Editing a Minibinder Against a Thermotogota Serine Aminopeptidase Domain

The target was a serine aminopeptidase S33 domain-containing protein from Thermotogota, possibly one domain of a larger chain. Its site combined a helical stretch, bearing L, F and K side chains, with neighbouring loops rich in acidic residues.

Target sequence: MSILESFTLGEKGKRIFGIVECPATGKSFPTVLMFHGFTGEHIVSTFKFPRLSRRLVEKGIATVRFDFRGSGDSEGEFSEMSPLTELRDAEEVYSFVRSREWCSDRLGVVGYSLGGMVGSLFAGRHPEIKALLLWSPVIMNQEFFNRKDYTFESAEDYKDVLGLKLGSIFFDDGRSVDASEELKSYDGDLLIVHGSDDESVPYLPVKKYAFDRGLKLHTVEGANHKYQRIDWIEELFSVSSEFLAKTLL

Starting binder: SYHLDLVKESIEEARQLDPKEGYKLFLYIYKYIRKYGDKDDPEAQETKAELENTLIPEYKKLAQ

Predicted starting complex, target first:
Amino acid sequence: MSILESFTLGEKGKRIFGIVECPATGKSFPTVLMFHGFTGEHIVSTFKFPRLSRRLVEKGIATVRFDFRGSGDSEGEFSEMSPLTELRDAEEVYSFVRSREWCSDRLGVVGYSLGGMVGSLFAGRHPEIKALLLWSPVIMNQEFFNRKDYTFESAEDYKDVLGLKLGSIFFDDGRSVDASEELKSYDGDLLIVHGSDDESVPYLPVKKYAFDRGLKLHTVEGANHKYQRIDWIEELFSVSSEFLAKTLL
Amino acid sequence: SYHLDLVKESIEEARQLDPKEGYKLFLYIYKYIRKYGDKDDPEAQETKAELENTLIPEYKKLAQ
């Protein structure tokens, strides 16, 4: 079986909540951190992160999933969240994970959607990361964050997104970096998985980027952003677990 | 525009592939321009029409 334990990091009022899942036997494991998407949390809809985590743990890989500050069970305000605050949260979780005796030097990252942008930035800045798996990632972030319909009157202003307060820092920080450029610094193994009919993060720009960069892209034919069919999601898990096992074991 | 430039570059790529792969790429390009192409840009609409009426039918036949 597996060992499943929660953790919290940080000061009261700004705590990060996460889950560690380890193989039941052994002392030190390759370890994968999982970064959720916009308005998401450590489980990800249709339970994609725990479902992948179980497959990895059965193969001898430990996993860490957590809520970025302002999301899920973590503290902080969603209105103060940005791709850069999420990157800093990932750094804090990473530092904690690296200090654990069960965490070996074989390290991977899974990033979903906006978490794929964060994962790209993170991996580009951490040469020790050996495996990067991006699910339907925001890589061409400049196009995504240059939206003129988001005008803010002050630092306290916000936009209503699904009942969440989205602050100007989200766009300001999102525009201040180039994930597609920073990912060029990453020298480990990289797999992008993307649905050809993705309604949220368009397929064609990612396909073009992967082609131009000589990156591995696995297309799930017909799949939408959330992979909402059994055949699509099983294909996603199969190629994902195979890639991570091959690169980390 | 960014979208139209991407579409035009991808069309040139599709022409360089064998017919089966080219046909598949033209389908992806068409889906993209249909959703993200500027409806008020005559060039974008002309490119969309070329994909729909010429390139896709021709490559469908070649890919068989």

All structures and effects described here came from computational prediction, and none was measured. The binder had 64 residues, so every residue numbered above 100 belongs to the target. Its first two helices faced the site, meeting around target P202, L204 and P205. Each design was compared with the parent, the best design up to that point.

The first design was L6→K/K31→S. Binder L6 had packed against target L204, P205 and K208, while K31 formed a salt bridge with D197. Predicted affinity fell far below the parent's. No reliable pose emerged; placing charge on a nonpolar patch and removing the salt bridge could each have contributed.

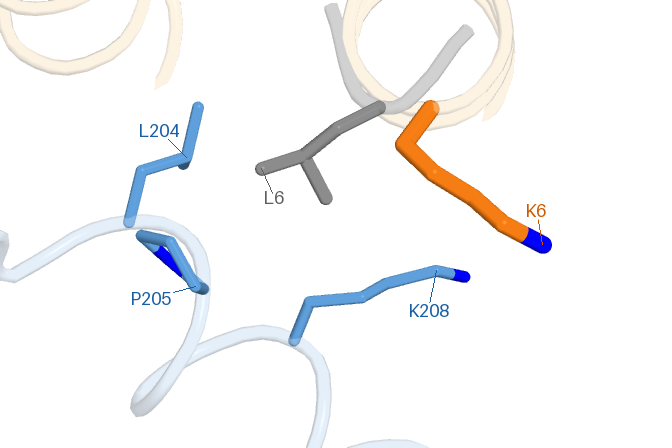
L6→K laid onto the parent's pose near target L204, P205 and K208, with the old side chain gray, the new one orange and target residues blue. These views use one predicted model apiece and draw its polar contacts as dashes; the discussion ignores those that don't recur across predictions.

In Y2→R/K24→R, the original Y2 lay against target E143 and K24 grazed E221. The predicted verdict was weaker binding. Both arginines formed salt bridges with those glutamates, but exposed ion pairs compete with water and may have repaid too little.

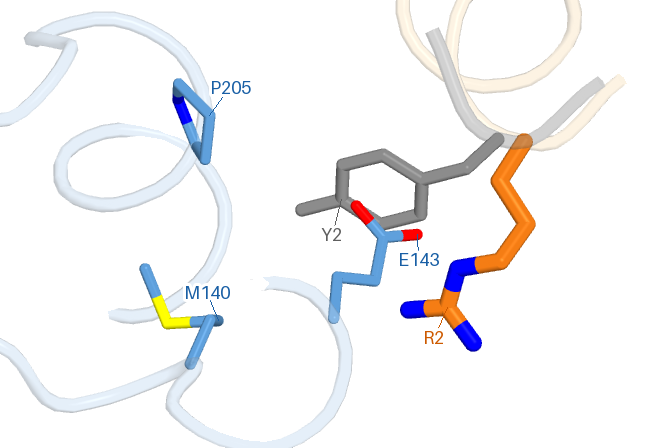
Y2→R with target M140, E143 and P205.

E9→D shortened a side chain that rested on target K208. Versus the parent, it was predicted to bind about equally well. D9 scarcely reached the lysine, suggesting that this contact mattered little.

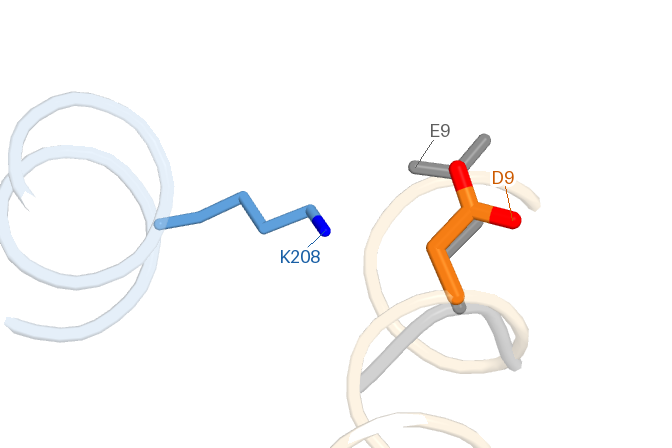
E9→D with target K208.

L6→A/I29→F changed two residues that touched target L204, with L6 also covering P205 and K208. With both edits applied, modelled binding was greatly reduced, and no dependable pose remained. Alanine may have left a gap, or phenylalanine may have crowded L204.

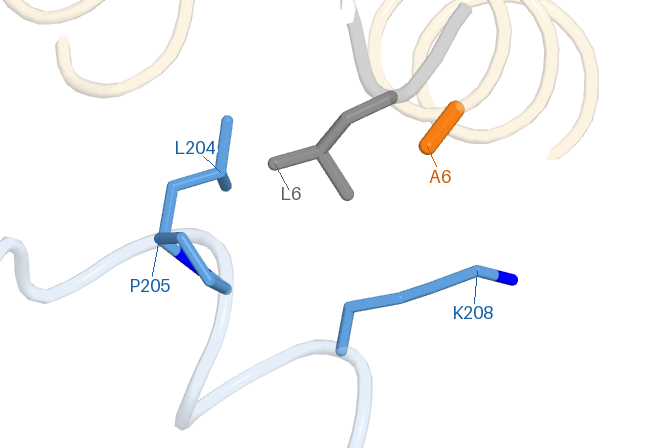
L6→A laid onto the parent's pose beside target L204, P205 and K208.

I29→A/K61→E paired that same L204 contact with a third-helix position lacking any steady target contact. Binding was expected to increase, and this design became the parent. A29 only brushed L204, and E61 stayed off the interface. Less bulk may have let the helices settle around L204, although the charge reversal could also have helped.

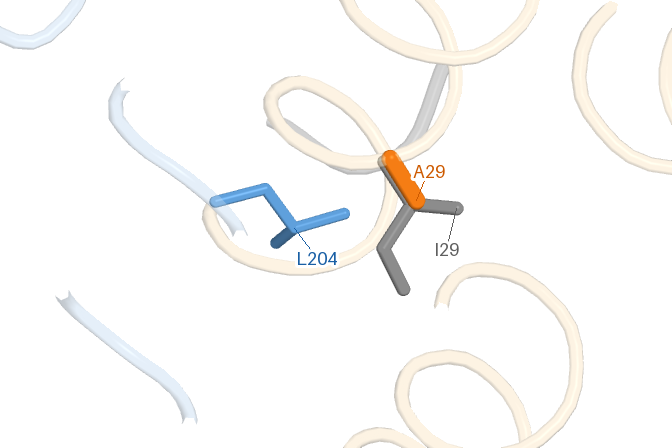
I29→A with target L204.

Next came E13→D/Y28→G. E13 had packed on target F211, while Y28 touched S196, Y203 and K207 and hydrogen-bonded to E221. The binder appeared in the model to fall far short of its parent, with no trustworthy pose. Glycine tends to destabilize helices, and aspartate is also a poor helix former, so either edit might have been responsible.

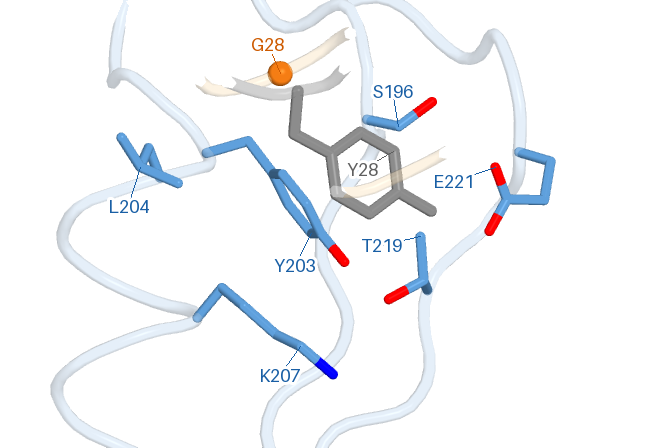
Y28→G with target S196, Y203, L204, K207, T219 and E221.

Y36→K replaced a ring lying against target P202. Predicted affinity stood below the parent's. K36 hardly touched the proline. Aromatic faces stack well on proline rings, and a flexible lysine probably could not supply that surface.

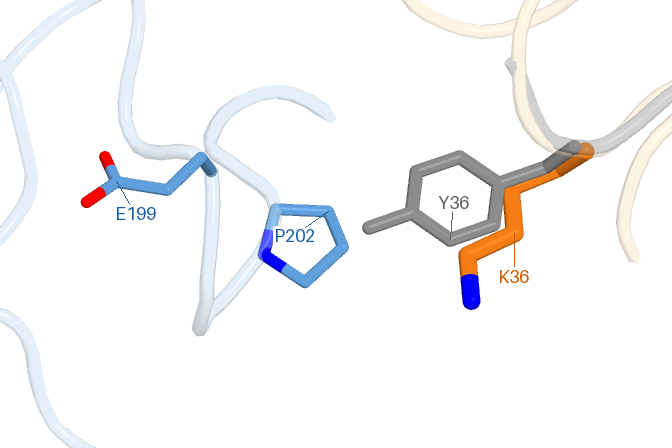
Y36→K with target E199 and P202.

E13→N/L62→M altered the residue on target F211 and another with no stable target contact. The computed verdict was improved binding, and both edits were carried forward. N13 kept the F211 contact and added a hydrogen bond to D212, while M62 remained uninvolved. Elsewhere, Y28 left K207 and binder K35 lost its hydrogen bond to the E199 backbone. A neutral amide plausibly suited acidic D212 better than glutamate did, though the edits were not separated.

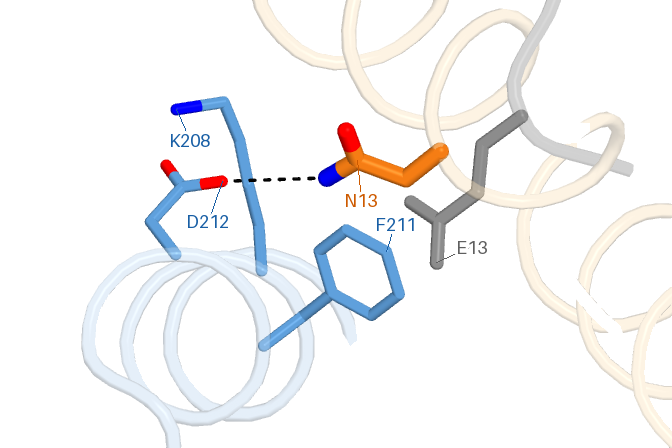
E13→N with target K208, F211 and D212.

E9→R reversed a charge that, in this parent, packed against target K208 and formed a salt bridge with it. The design was predicted to bind about as well as the parent. R9 retained the packing without the bridge, again implying a tolerant position.

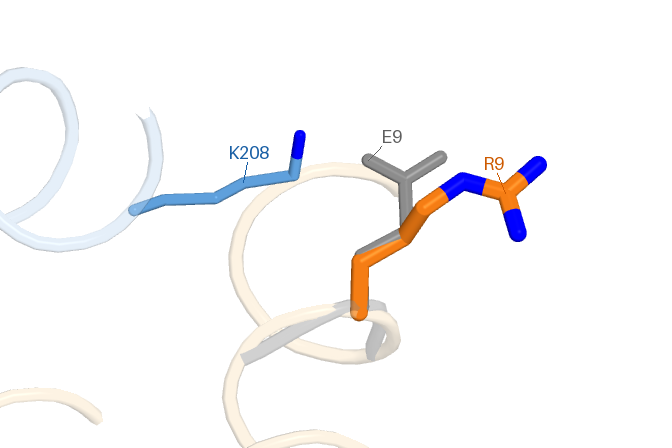
E9→R with target K208.

N13→S/K24→R changed the asparagine touching target F211 and D212 and the lysine skimming E221. Modelled binding was reduced. S13 lost the hydrogen bond and most of the F211 contact, R24 still only skimmed E221, and Y28 regained K207. Serine may have been too short, but an effect of R24 could not be excluded.

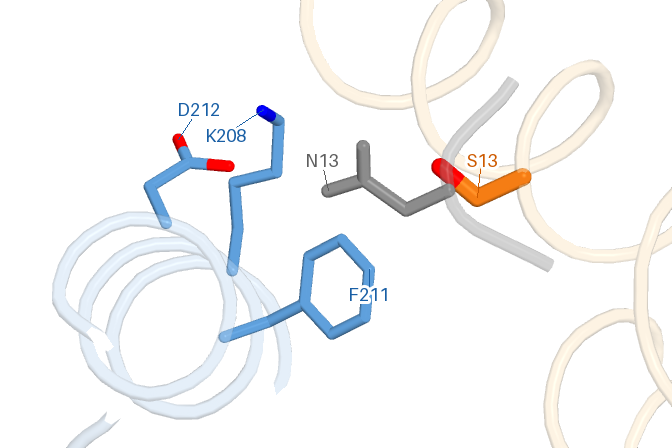
N13→S with target K208, F211 and D212.

L6→V trimmed the leucine spanning target L204, P205 and K208. Binding was expected to rise, and this became the new parent. V6 kept L204 and P205 but released K208, while E9 came near the like-charged D212. A compact nonpolar side chain presumably fitted this patch more closely, enough to outweigh any repulsion.

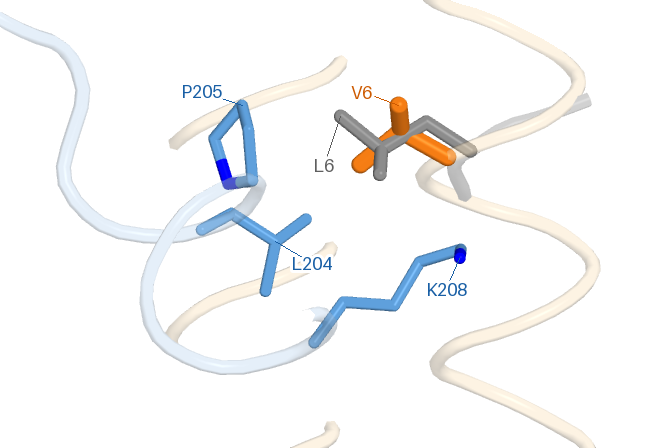
L6→V with target L204, P205 and K208.

In L25→S/Y32→W, L25 had packed on target K207 and Y32 across P202, L204 and P205. The binder was predicted to underperform its parent badly. S25 hydrogen-bonded to K207, W32 kept all three partners and Y28 regained K207, but Y36 lost P202. The larger ring may have displaced Y36, or serine may have sacrificed useful nonpolar packing.

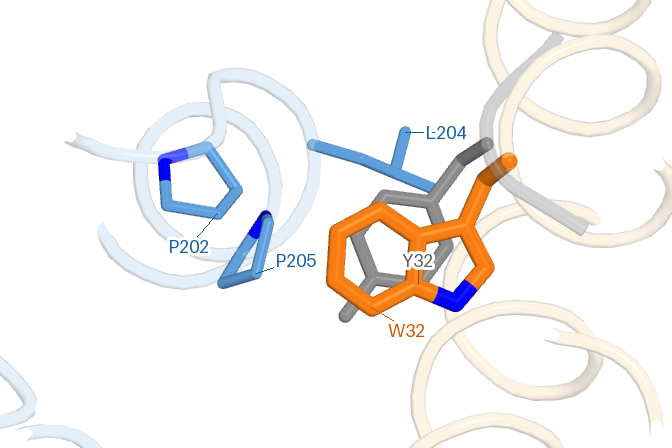
Y32→W with target P202, L204 and P205.

Y2→N/Y32→H replaced two tyrosines, one on target E143 and the other on P202, L204 and P205. Computed affinity dropped far below the parent's, leaving no credible pose. Both replacements were smaller and more polar, so lost packing surface was a likely cause, at either position or both.

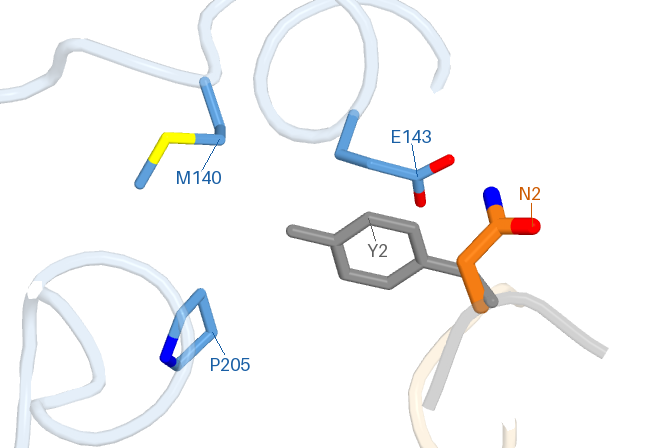
Y2→N laid onto the parent's pose near target M140, E143 and P205.

L17→Y enlarged a loop residue that touched target F211. The predicted verdict was weaker binding. Y17 kept F211 and also reached K207, so the contacts did not explain the decline.

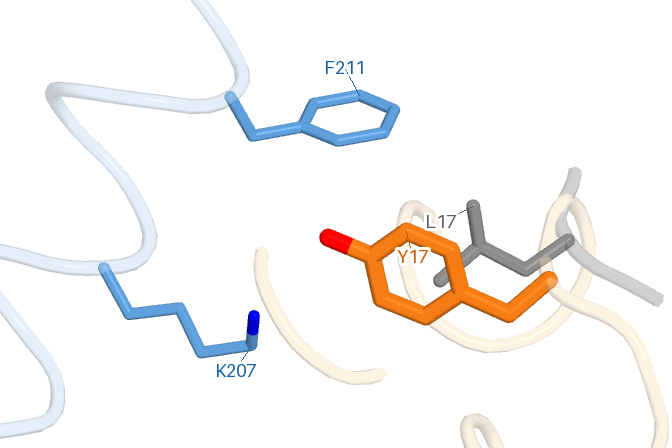
L17→Y with target K207 and F211.

N13→E/Q16→K changed two residues on target F211, of which N13 also hydrogen-bonded to D212. Versus the parent, it was predicted to bind much worse. E13 kept F211 without the hydrogen bond, and both K16 and L17 lost the ring, although Y28 regained K207 and K35 recovered its bond to the E199 backbone. An acid near D212 and thinner coverage of F211 probably outweighed those gains.

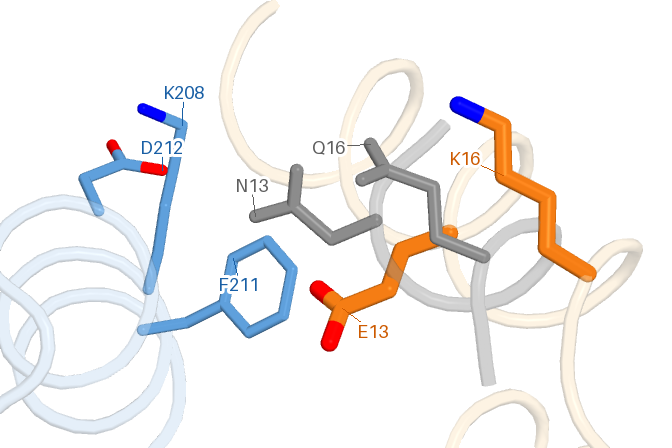
N13→E/Q16→K with target K208, F211 and D212.

Y28→S removed a ring that touched target S196, Y203 and E221 and hydrogen-bonded to the last. Modelled binding was roughly maintained, and the parent was retained. S28 touched only Y203, while A29 now packed against L204. The ring thus seemed dispensable here, so its loss alone may not have explained the earlier result with G28.

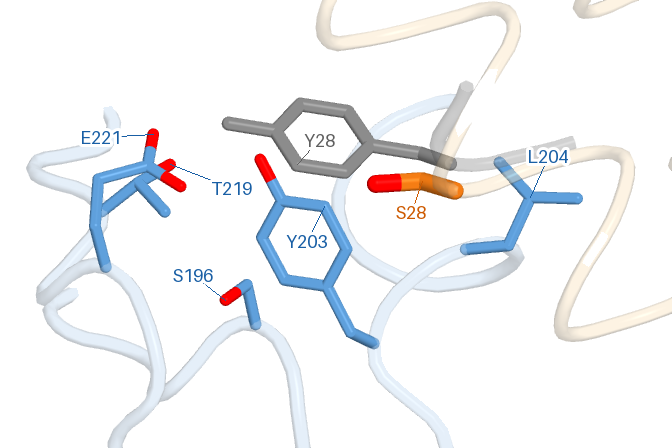
Y28→S with target S196, Y203, L204, T219 and E221.

S10→F/N13→Y put aromatic rings where S10 had touched target L204 and N13 had met F211 and D212. Binding was expected to decrease sharply. F10 reached L204 and K207, and Y13 touched F211 without bonding to D212. Q16 and L17 both lost F211, suggesting that the added bulk pushed this end of the helix away.

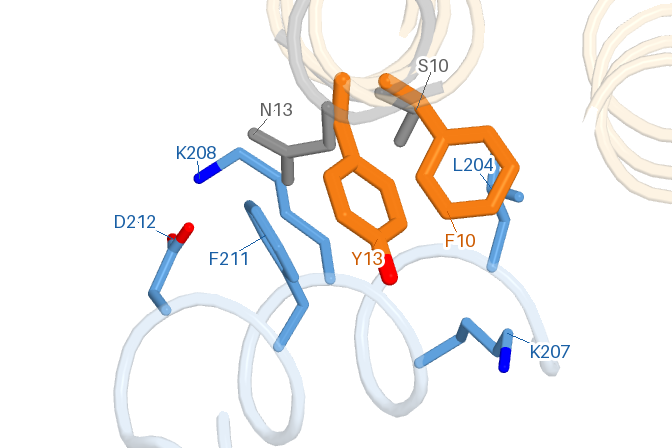
S10→F/N13→Y with target L204, K207, K208, F211 and D212.

Y2→R/V6→L changed the tyrosine on target E143 and the valine on L204 and P205. The binder appeared in the model to trail its parent by far. R2 formed a salt bridge with E143 and L6 regained K208, but E9 moved away from D212, N13 lost its bond to D212 and Q16 left F211. Leucine alone had already compared poorly with valine, and the pair may have shifted the first helix.

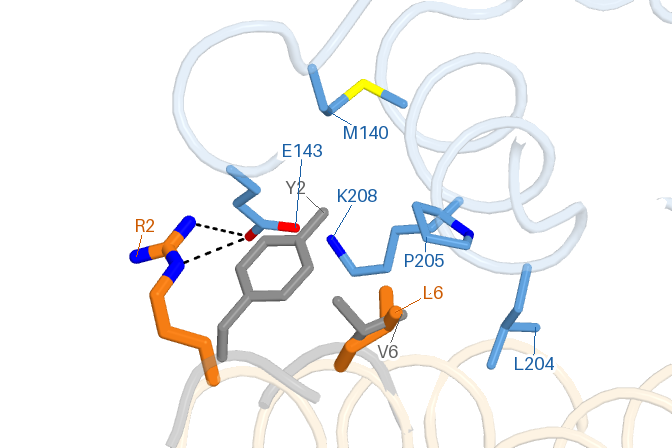
Y2→R/V6→L with target M140, E143, L204, P205 and K208.

The best design overall carried L6→V/E13→N/I29→A/K61→E/L62→M. It was predicted to bind far better than the starting binder, with a confidently modelled interface.

Final binder: SYHLDVVKESIENARQLDPKEGYKLFLYAYKYIRKYGDKDDPEAQETKAELENTLIPEYKEMAQ

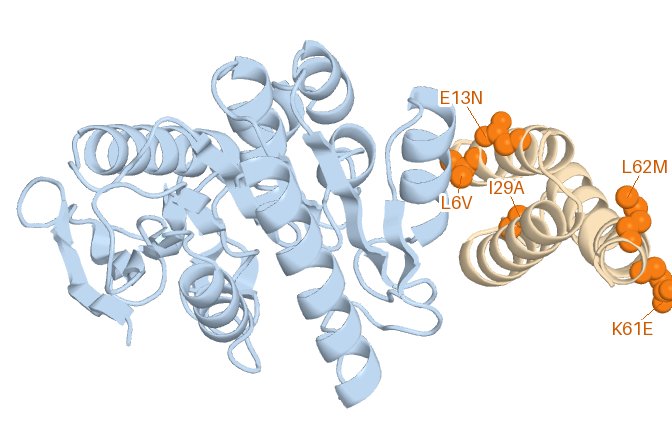
The final complex, with the target pale blue, the binder pale orange and side chains differing from the start as orange spheres.

The predictions favored close, uncrowded packing around target P202, L204 and P205. That meant valine at binder position 6, small residues at 10 and 29, and tyrosines at 32 and 36, although only positions 6 and 36 were tested by single edits. At target F211 and D212, they favored a neutral hydrogen-bonding amide at 13, with Q16 and L17 helping to cover the ring. Y2, L25 and K31 seemed worth keeping, on the weaker evidence of paired edits, whereas position 9 accepted either charge and position 28 accepted serine. The predictions argued against extra bulk around L204 and F211, an acid at 13, and trading packed side chains for charged ones merely to add a salt bridge.